On aegerolysin, the surface this antibody Fv covers is a stretch of beta strands and the loops beside them, where exposed aromatic rings lie among acidic and basic side chains. The structures here are all computer models, and each effect on binding is a prediction drawn from those models rather than a measurement.

The target's sequence is: MAYAQWAEFTINPVNCSVTLKNVVLHWGKFYIGSKDNQISPDTLEGKVIKNGESYTFGACARENASSGTEGSFDLYDGETKIGNYYWDCPWGSKTRRSTWMRGSDAYMAWPIGANLNSDALGNITFRVVYRG

The starting antibody is: VH: QVQLQQSGPRLVRPSQTLSLTCAISGDSITNQADPWSWIRQSPSRGLEWLGRTLAFVPGVYDYAVSVKSRITVNPDTSRNQFTLQLNSVTPEDTALYYCAREENNPESEGDIGFHYWGQGTLVTVSS VL: QSALTQPASVSGSPGQSITISCTGTSSDGVSIDFVNWYQQHPDKAPKVLLYEVSKRPSGVSSRFSGSKSGNTASLTISGLQAEDQADYHCSSYTKDRLAVFGGGTKLTVL

Folding the sequences together gives this model.
């Protein structure tokens, strides 16, 4: 079993554009599409997701590693910080975490779908809505 | 430039609490990339990692099994510093104590290492 | 004891190559894939030489190289120089992400 610990993120901006910034990986690797298609944090840093588009990327344990995946990223609209997302999908019985820290009250944004009870965090969706 | 500056007492009596402070300059302790650790060194045990905090996310810490019943690592974000508290010390806790930043190295794609260290504080536990 | 085992001392003459081993035990769950190496001169804090087995930070001489085989990571110092006389520490992580250090190796340059 190559990838028991993973989280897959889908970002859906509504009435705004969203930029990935301050992309950090503490454990694991990032991927797009297949978990075998590893990408670097630099591929994600500065990525702009336009209003009405959808962007999906993931993080998982390294192949045959047992350290899981942990990291964070910020979401920005221009120079305004929308918020920070932190995840931890550890090996074994350690606590799984999915934490959104709001940066601006002008936005509604939060992760939906994280499994905190067992196994992978799973598919996590960010609907990011500018509400003015 | 990131610098870690330690302070705290050099002599602690057995059964008391050892308390040390690590003050950070050139970076924020809530930097989302880097956990903050305490490590000690003695001739008999070598380097021994004690614990860490990831200060930008409340409640995220890890502690070494050997000390987890006695240790607390606390961030103090208002002063840009973090502390070590080690309860119920014995002479076996005599050591040179370091604080360190665990750094996410871009070349390692998320691996963690101790790239920045404080100057060290020799703490003696004795009557 | 430590979950990572290093020899207590090694020695070599200038110009030689020497190797310092760092062996994990399977019962402790320590991953050799995350081994870092630190050099420590007297009265100084440790300094990173290698991370993730073989990766070298900017400013570290290519005379320092790392490898792994089985449950053992190795630091090799080629072209040994007097200033290489120091203590060398390996470290890694358990599955629970707890950091562990080896016992350290004193390198003497003869």
């Amino acid at each position: 079993m190559a990838y028991a610990q993973w989280a897959e993120f889908t970002i859906n901006p509504v009435n705004c554009s969203v930029t990935l910034k301050n992309v950090v990986l503490h454990w694991g690797k990032f991927y797009i599409g297949s978990k075998d298609n590893q990408i670097s944090p630099d591929t994600l840093e500065g990525k702009v997701i336009k209003n009405g588009e959808s962007y999906t990327f993931g993080a998982c344990a390294r192949e045959n590693a047992s350290s899981g995946t942990e990291g964070s990223f910020d979401l920005y609209d221009g120079e305004t910080k929308i918020g920070n997302y932190y995840w931890d999908c550890p090996w074994g019985s350690k606590t799984r975490r999915s934490t959104w820290m709001r940066g601006s009250d002008a936005y509604m944004a939060w992760p939906i779908g994280a499994n905190l009870n067992s196994d992978a965090l799973g598919n996590i969706t960010f609907r990011v809505v500018y509400r003015g | 430039q990131v610098q870690l500056q330690q302070s705290g007492p050099r002599l602690v009596r057995p059964s008391q609490t050892l308390s040390l402070t690590c003050a950070i300059s050139g970076d924020s302790i809530t930097n989302q990339a880097d956990p903050w650790s305490w490590i000690r060194q003695s001739p008999s045990r070598g380097l021994e990692w004690l614990g860490r905090t990831l200060a930008f996310v409340p409640g995220v810490y890890d502690y070494a099994v050997s000390v987890k019943s006695r240790i607390t690592v606390n961030p103090d974000t208002s002063r840009n510093q973090f502390t070590l508290q080690l309860n119920s010390v014995t002479p076996e806790d005599t050591a040179l104590y370091y604080c360190a930043r665990e750094e996410n190295n871009p070349e390692s794609e998320g691996d963690i290492g101790f790239h920045y260290w404080g100057q060290g504080t020799l703490v003696t536990v004795s009557s | 004891q430590s979950a990572l085992t290093q020899p207590a001392s090694v020695s070599g003459s200038p110009g030689q190559s020497i190797t310092i081993s760092c062996t994990g035990t399977s019962s402790d769950g320590v991953s050799i894939d995350f081994v870092n190496w630190y050099q420590q001169h007297p009265d100084k804090a440790p300094k990173v030489l290698l991370y993730e087995v073989s990766k070298r930070p900017s400013g570290v001489s290519s005379r320092f190289s790392g490898s792994k085989s089985g449950n053992t990571a190795s630091l090799t110092i080629s072209g040994l120089q007097a200033e290489d006389q120091a203590d060398y520490h390996c470290s890694s992580y358990t599955k629970d992400r707890l950091a562990v250090f080896g016992g350290g190796t004193k390198l003497t340059v003869l």

Antibody residues carry H: for the heavy chain or L: for the light chain, and residues without a prefix belong to the target. Numbering runs sequentially along each chain. Every step modifies the current lead, the best design so far, which at first is the starting antibody.

Step 1 combines H:G59A/H:D111G/L:R97S and is predicted to weaken binding sharply. In the current lead, the backbone of H:Gly59 in CDR-H2 hydrogen-bonds to the target's Arg97, and H:Asp111 in CDR-H3 forms a salt bridge with Arg62. The antibody's own L:Arg97, in CDR-L3, lies against Trp27 and Pro90, hydrogen-bonds to the Ser67 backbone and pairs its charge with Glu70 and Asp88. Serine has neither that reach nor that charge. The variant cannot be placed reliably on the target, though, and any of the replacements could contribute.

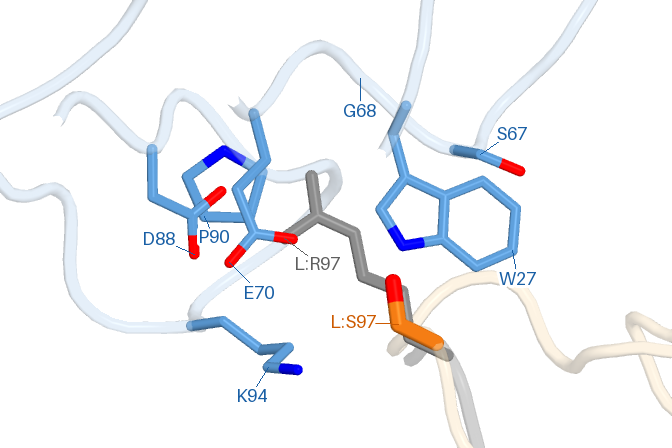
L:R97S is overlaid on the lead's pose, with the old side chain gray, the new one orange, and target residues including Trp27, Glu70 and Asp88 blue. The close-ups each come from a single predicted structure, whose polar contacts are dashed; a bond that most other predictions lack is treated as absent in the text.

Step 2, H:F56V/H:S108R, is also predicted to weaken binding greatly. H:Phe56 in CDR-H2 rests against Met101, while H:Ser108 in CDR-H3 only grazes Arg62. Valine may be too short to reach the methionine, and arginine would bring a positive charge near another, but there is no dependable model of the complex to check either idea against.

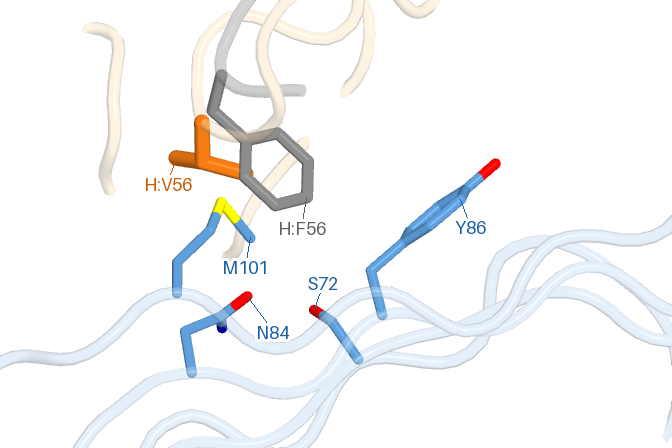
H:F56V is shown with Asn84, Tyr86 and Met101.

With H:N104I/L:K95R/L:R97T in step 3, predicted binding is far weaker. H:Asn104 in CDR-H3 hydrogen-bonds to the Leu25 backbone, which an isoleucine side chain cannot do. L:Lys95 in CDR-L3 leans on Ser66 and Trp91, and arginine preserves its charge, whereas threonine at L:97 removes the charge facing Glu70 and Asp88. The new contacts are too uncertain to describe.

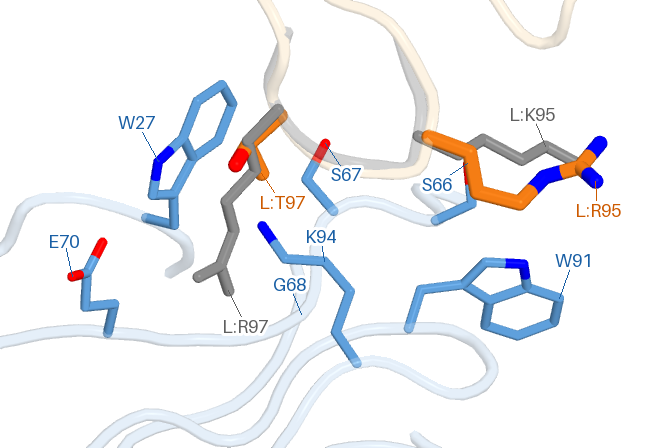
L:K95R/L:R97T is superimposed on the lead's pose near Trp27, Ser66, Glu70 and Trp91.

Step 4 tries H:S108E/L:K95R/L:R97T, which is likewise predicted to weaken binding severely. A glutamate at H:108 could in principle complement nearby Arg62, yet no convincing complex emerges. Suspicion falls on the light-chain pair shared with step 3, although neither step separates its members.

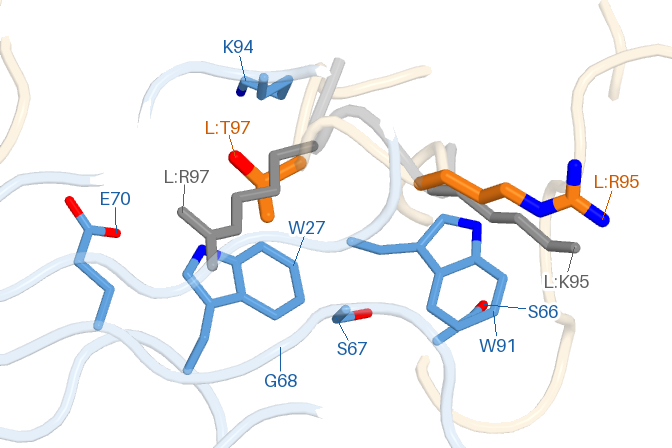
L:K95R/L:R97T is laid over the lead's pose beside Trp27, Ser67, Trp91 and Lys94.

In step 5, H:P35H/L:R97L gives much weaker predicted binding. H:Pro35 in CDR-H1 sits against His26, and histidine changes both its shape and its backbone rigidity. Leucine at L:97 could offer Trp27 a greasy surface, but it has nothing for the neighbouring acids. The variant's position on the target is unresolved.

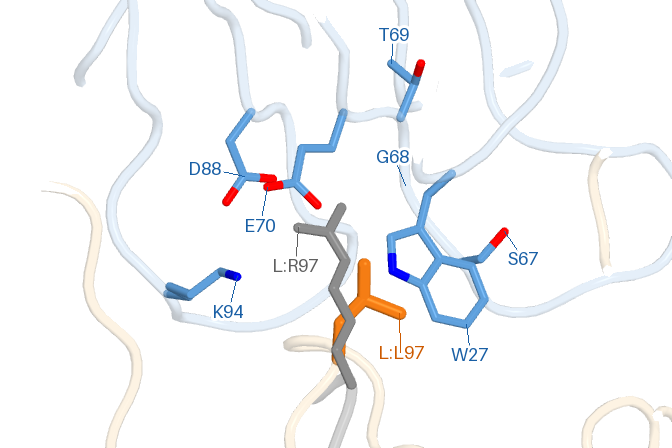
L:R97L appears among Trp27, Ser67, Glu70 and Asp88.

Step 6 makes L:R97G alone, and this is predicted to weaken binding drastically. Glycine removes both the long stem that can lie along a ring and the charged tip that meets Glu70 and Asp88, and the model no longer settles on a bound arrangement. Losing this arginine could therefore be enough to explain steps 1, 3, 4 and 5, which say little about their other replacements.

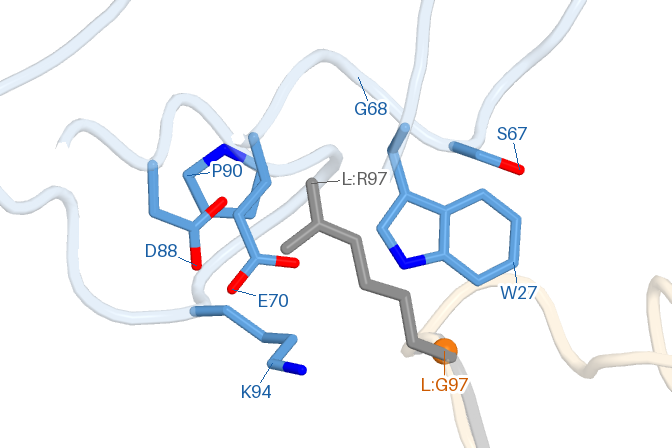
L:R97G is overlaid on the lead's pose with Trp27, Glu70, Asp88 and Pro90.

Step 7, L:F34Y/L:D96S, brings a large predicted weakening. L:Phe34 in CDR-L1 nestles against Trp27 and Ser67, while L:Asp96 in CDR-L3 touches Lys94 and hydrogen-bonds to it through its backbone. Tyrosine's hydroxyl might crowd a snug site, and serine gives up a negative charge beside a lysine. Without a trustworthy structure, both remain guesses.

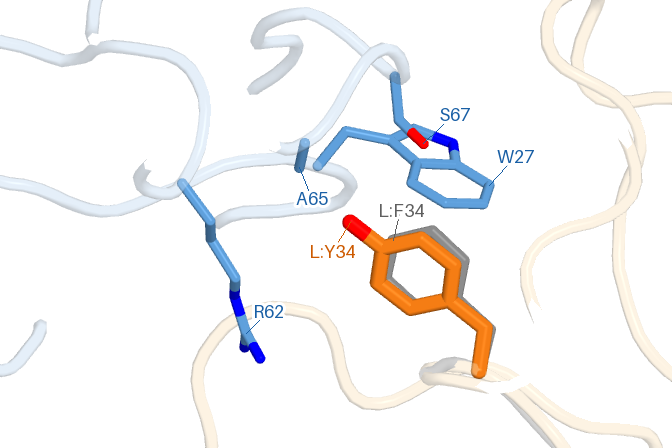
L:F34Y is placed on the lead's pose near Trp27, Arg62, Ala65 and Ser67.

The single replacement H:Q32S in step 8 is predicted to weaken binding by a wide margin. From CDR-H1, H:Gln32 hydrogen-bonds to Asp74 and the Asn22 backbone, while its own backbone bonds to His26. Serine is polar too, but probably too short to span the same gap. The variant has no well-defined placement.

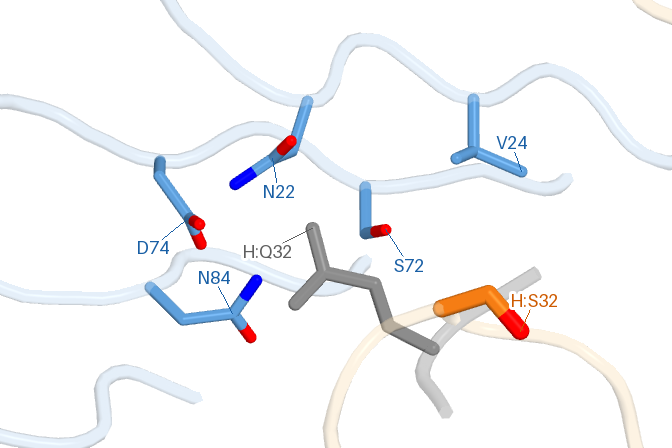
H:Q32S is shown with Asn22, Val24 and Asp74.

Step 9 takes H:F56V by itself, and predicted binding again becomes far weaker. No reliable complex forms in the model, so this replacement is sufficient to account for step 2. A broad aromatic ring suits the flexible, sulfur-containing side chain of Met101, and a small branched valine likely leaves it uncovered.

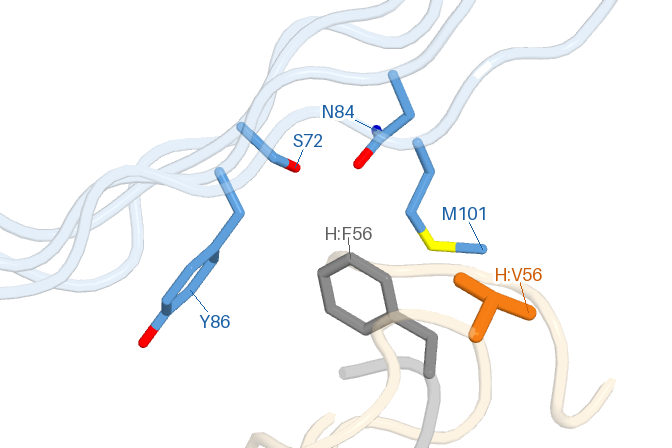
H:F56V appears beside Ser72, Asn84, Tyr86 and Met101.

Step 10 introduces H:N104Y, which is predicted to weaken binding greatly. Asparagine's compact amide reaches the Leu25 backbone, whereas tyrosine carries its polar group at the far end of a bulky ring. Lack of room is a plausible cause, although the model cannot say where this variant sits.

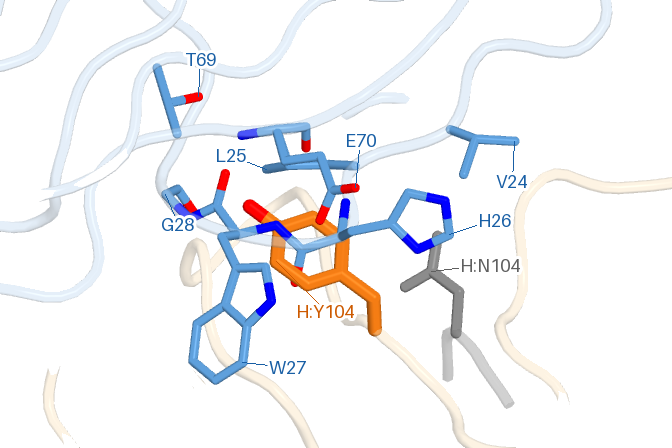
H:N104Y is superimposed on the lead's pose near Leu25, His26 and Trp27.

For step 11, H:Q32S/H:G110L, the prediction is much weaker binding. H:Gly110 in CDR-H3 only skims Leu25, His26 and Trp27. Leucine there does not make up for losing the glutamine, and the bound geometry stays uncertain. Its own effect is hidden, since H:Q32S is so costly alone. The starting antibody remains the current lead.

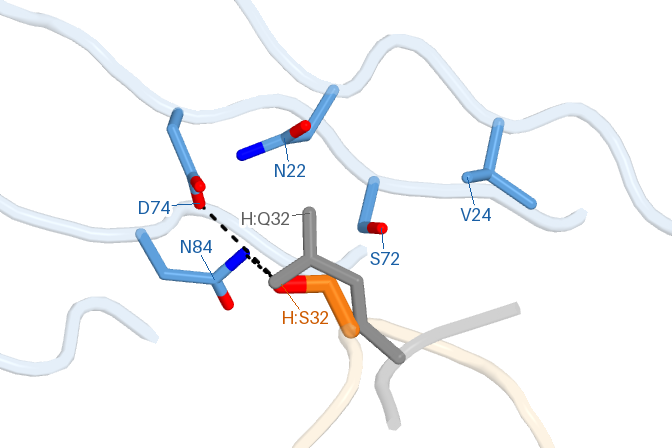
H:Q32S is drawn with Asn22, Ser72, Asp74 and Asn84.

Step 12, H:D111Q, is predicted to strengthen binding and becomes the current lead. The aspartate's salt bridge with Arg62 goes. In its place, H:Gln111 lies against His26 and Trp27 and hydrogen-bonds to His26, both through its side chain and backbone to backbone. Arg62 also loses L:Glu52 as a partner but gains a salt bridge with H:Glu109, and L:Lys95 slips away from Ser66. A longer, neutral amide probably suits these rings better than a carboxylate, which is costly to take out of water.

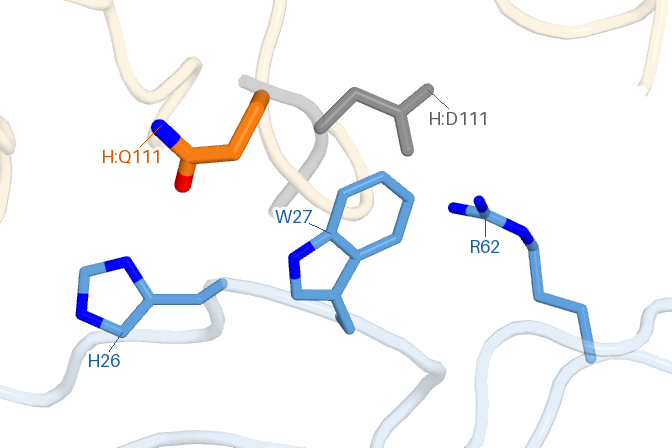
H:D111Q is shown with His26, Trp27 and Arg62.

Step 13 adds H:L54F/H:P106T and is predicted to weaken binding, so neither is kept. H:Leu54 in CDR-H2 touches His26 and Tyr86, while phenylalanine touches His26 and Glu70, and H:Gln111 stops packing against His26. In CDR-H3, threonine loses the faint contact H:Pro106 has with Pro41. Gains elsewhere, including the restored salt bridge from L:Glu52 to Arg62, apparently do not compensate. The larger ring may disturb the fit around His26, or the loop may miss proline's stiffness.

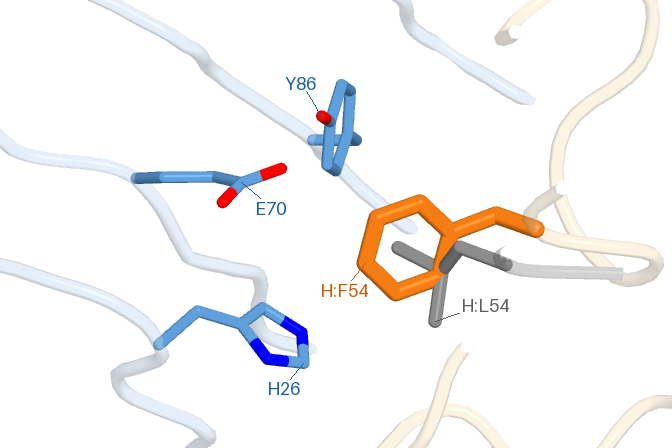
H:L54F appears with His26, Glu70 and Tyr86.

In step 14, H:P35Y/H:N104T/L:K95R strengthens predicted binding, and all three pass into the current lead. H:Pro35 by now has no stable contact, whereas tyrosine reaches His26 with its ring and hydrogen-bonds to Glu70. H:Thr104 trades asparagine's bond to the Leu25 backbone for packing and a hydrogen bond at His26, roles that H:Gln111 gives up. L:Arg95 keeps Trp91, regains Ser66 and bonds to Ser67 through its backbone, and H:Phe56 picks up Asn84. No single replacement can take the credit. Still, L:K95R is tolerated here, which points to L:R97T as the likelier problem in steps 3 and 4.

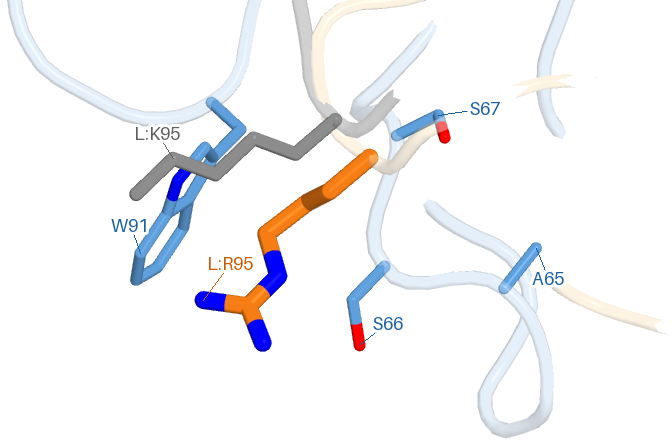
L:K95R is shown beside Ala65, Ser66, Ser67 and Trp91.

Step 15 applies L:R97S alone and is predicted to weaken binding sharply, leaving the current lead in place. The arginine still spans Trp27, Pro90, Ser67, Glu70 and Asp88 in that lead, and with serine the model finds no credible fit. Even the contacts added since step 6 seem unable to stand in for it.

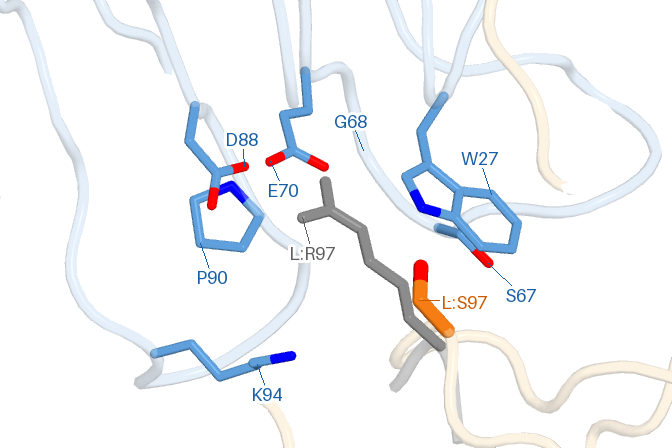
L:R97S is overlaid on the lead's pose among Trp27, Ser67, Glu70, Asp88 and Pro90.

Step 16, H:E107I/H:E109G in CDR-H3, is predicted to strengthen binding, and both are carried forward. H:Glu107 only brushes Asp42, and isoleucine sits just as lightly near Ser40, Pro41 and Asp42. Glycine surrenders H:Glu109's packing against Leu25 and Arg62, its hydrogen bond to Gln38 and its salt bridge with Arg62. Elsewhere, H:Tyr35 gains a hydrogen bond to Trp27 and the H:Gln32 backbone bonds to His26, while H:Thr104 loses its packing there. These contacts do not readily explain the gain. Removing an acid near Asp42 may ease repulsion, or glycine may let the loop relax.

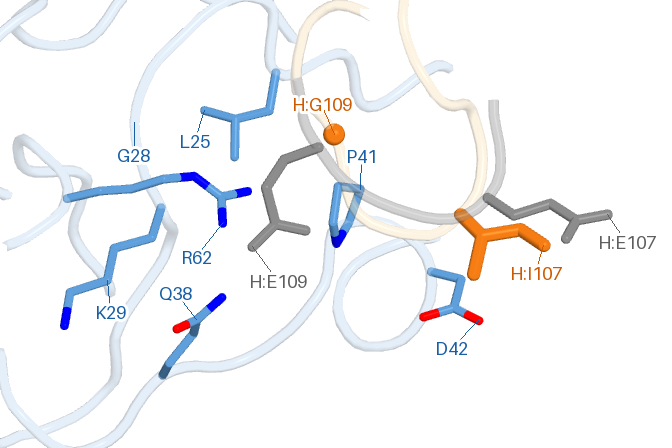
H:E107I/H:E109G is drawn with Leu25, Gln38, Pro41, Asp42 and Arg62.

With H:L54Y/H:G109L in step 17, binding is predicted to weaken, and the current lead stands. Tyrosine keeps the contact with Tyr86 and adds packing and a hydrogen bond at His26. Leucine settles against Leu25, Phe30 and Pro41, where glycine hardly engages the target. H:Ala33 loses Val24, but otherwise the contacts look richer and offer little explanation. The added bulk may nudge the loops out of position.

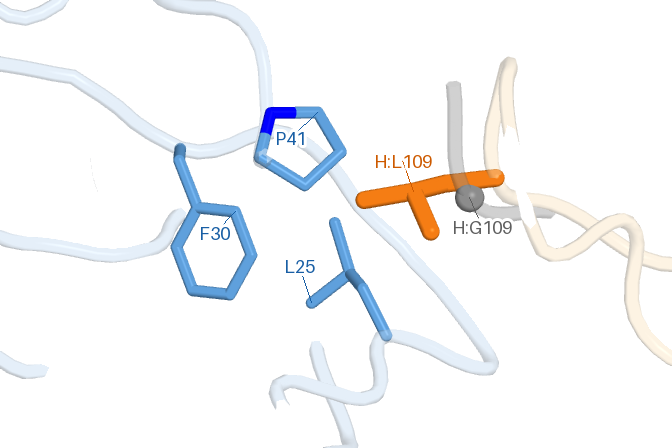
H:G109L appears with Leu25, Phe30 and Pro41.

The best design overall is the lead from step 16, carrying H:P35Y/H:N104T/H:E107I/H:E109G/H:D111Q/L:K95R, and it is predicted to bind far more strongly than the start.

Its sequence is: VH: QVQLQQSGPRLVRPSQTLSLTCAISGDSITNQADYWSWIRQSPSRGLEWLGRTLAFVPGVYDYAVSVKSRITVNPDTSRNQFTLQLNSVTPEDTALYYCAREETNPISGGQIGFHYWGQGTLVTVSS VL: QSALTQPASVSGSPGQSITISCTGTSSDGVSIDFVNWYQQHPDKAPKVLLYEVSKRPSGVSSRFSGSKSGNTASLTISGLQAEDQADYHCSSYTRDRLAVFGGGTKLTVL

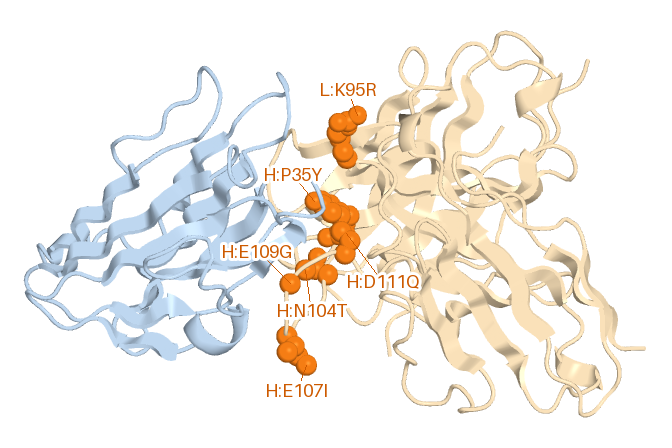
The whole final complex shows the target in pale blue and the antibody in pale orange, with side chains that differ from the start as orange spheres.

The predictions favor a binder built around His26, Trp27 and the acids nearby. The clearest preferences come from single replacements: arginine at L:97 to cover Trp27 and pair with Glu70 and Asp88, a large hydrophobic ring at H:56 against Met101, a long polar side chain at H:32 to reach Asp74, and neutral glutamine over aspartate at H:111. Tyrosine at H:35, a compact polar residue at H:104 and arginine at L:95 are favored as a group, as are isoleucine at H:107 and glycine at H:109. Around them, L:Phe34 and L:Tyr93 flank Trp27, and H:Leu54, H:Val57 and H:Val60 cover Tyr86.

The same predictions argue against shortening L:97, H:56 or H:32, and against a bulky ring at H:104. They also lean against aromatics at H:54, though those appear only alongside other replacements. Salt bridges to Arg62 look dispensable, and extra contacts do not by themselves mean stronger predicted binding.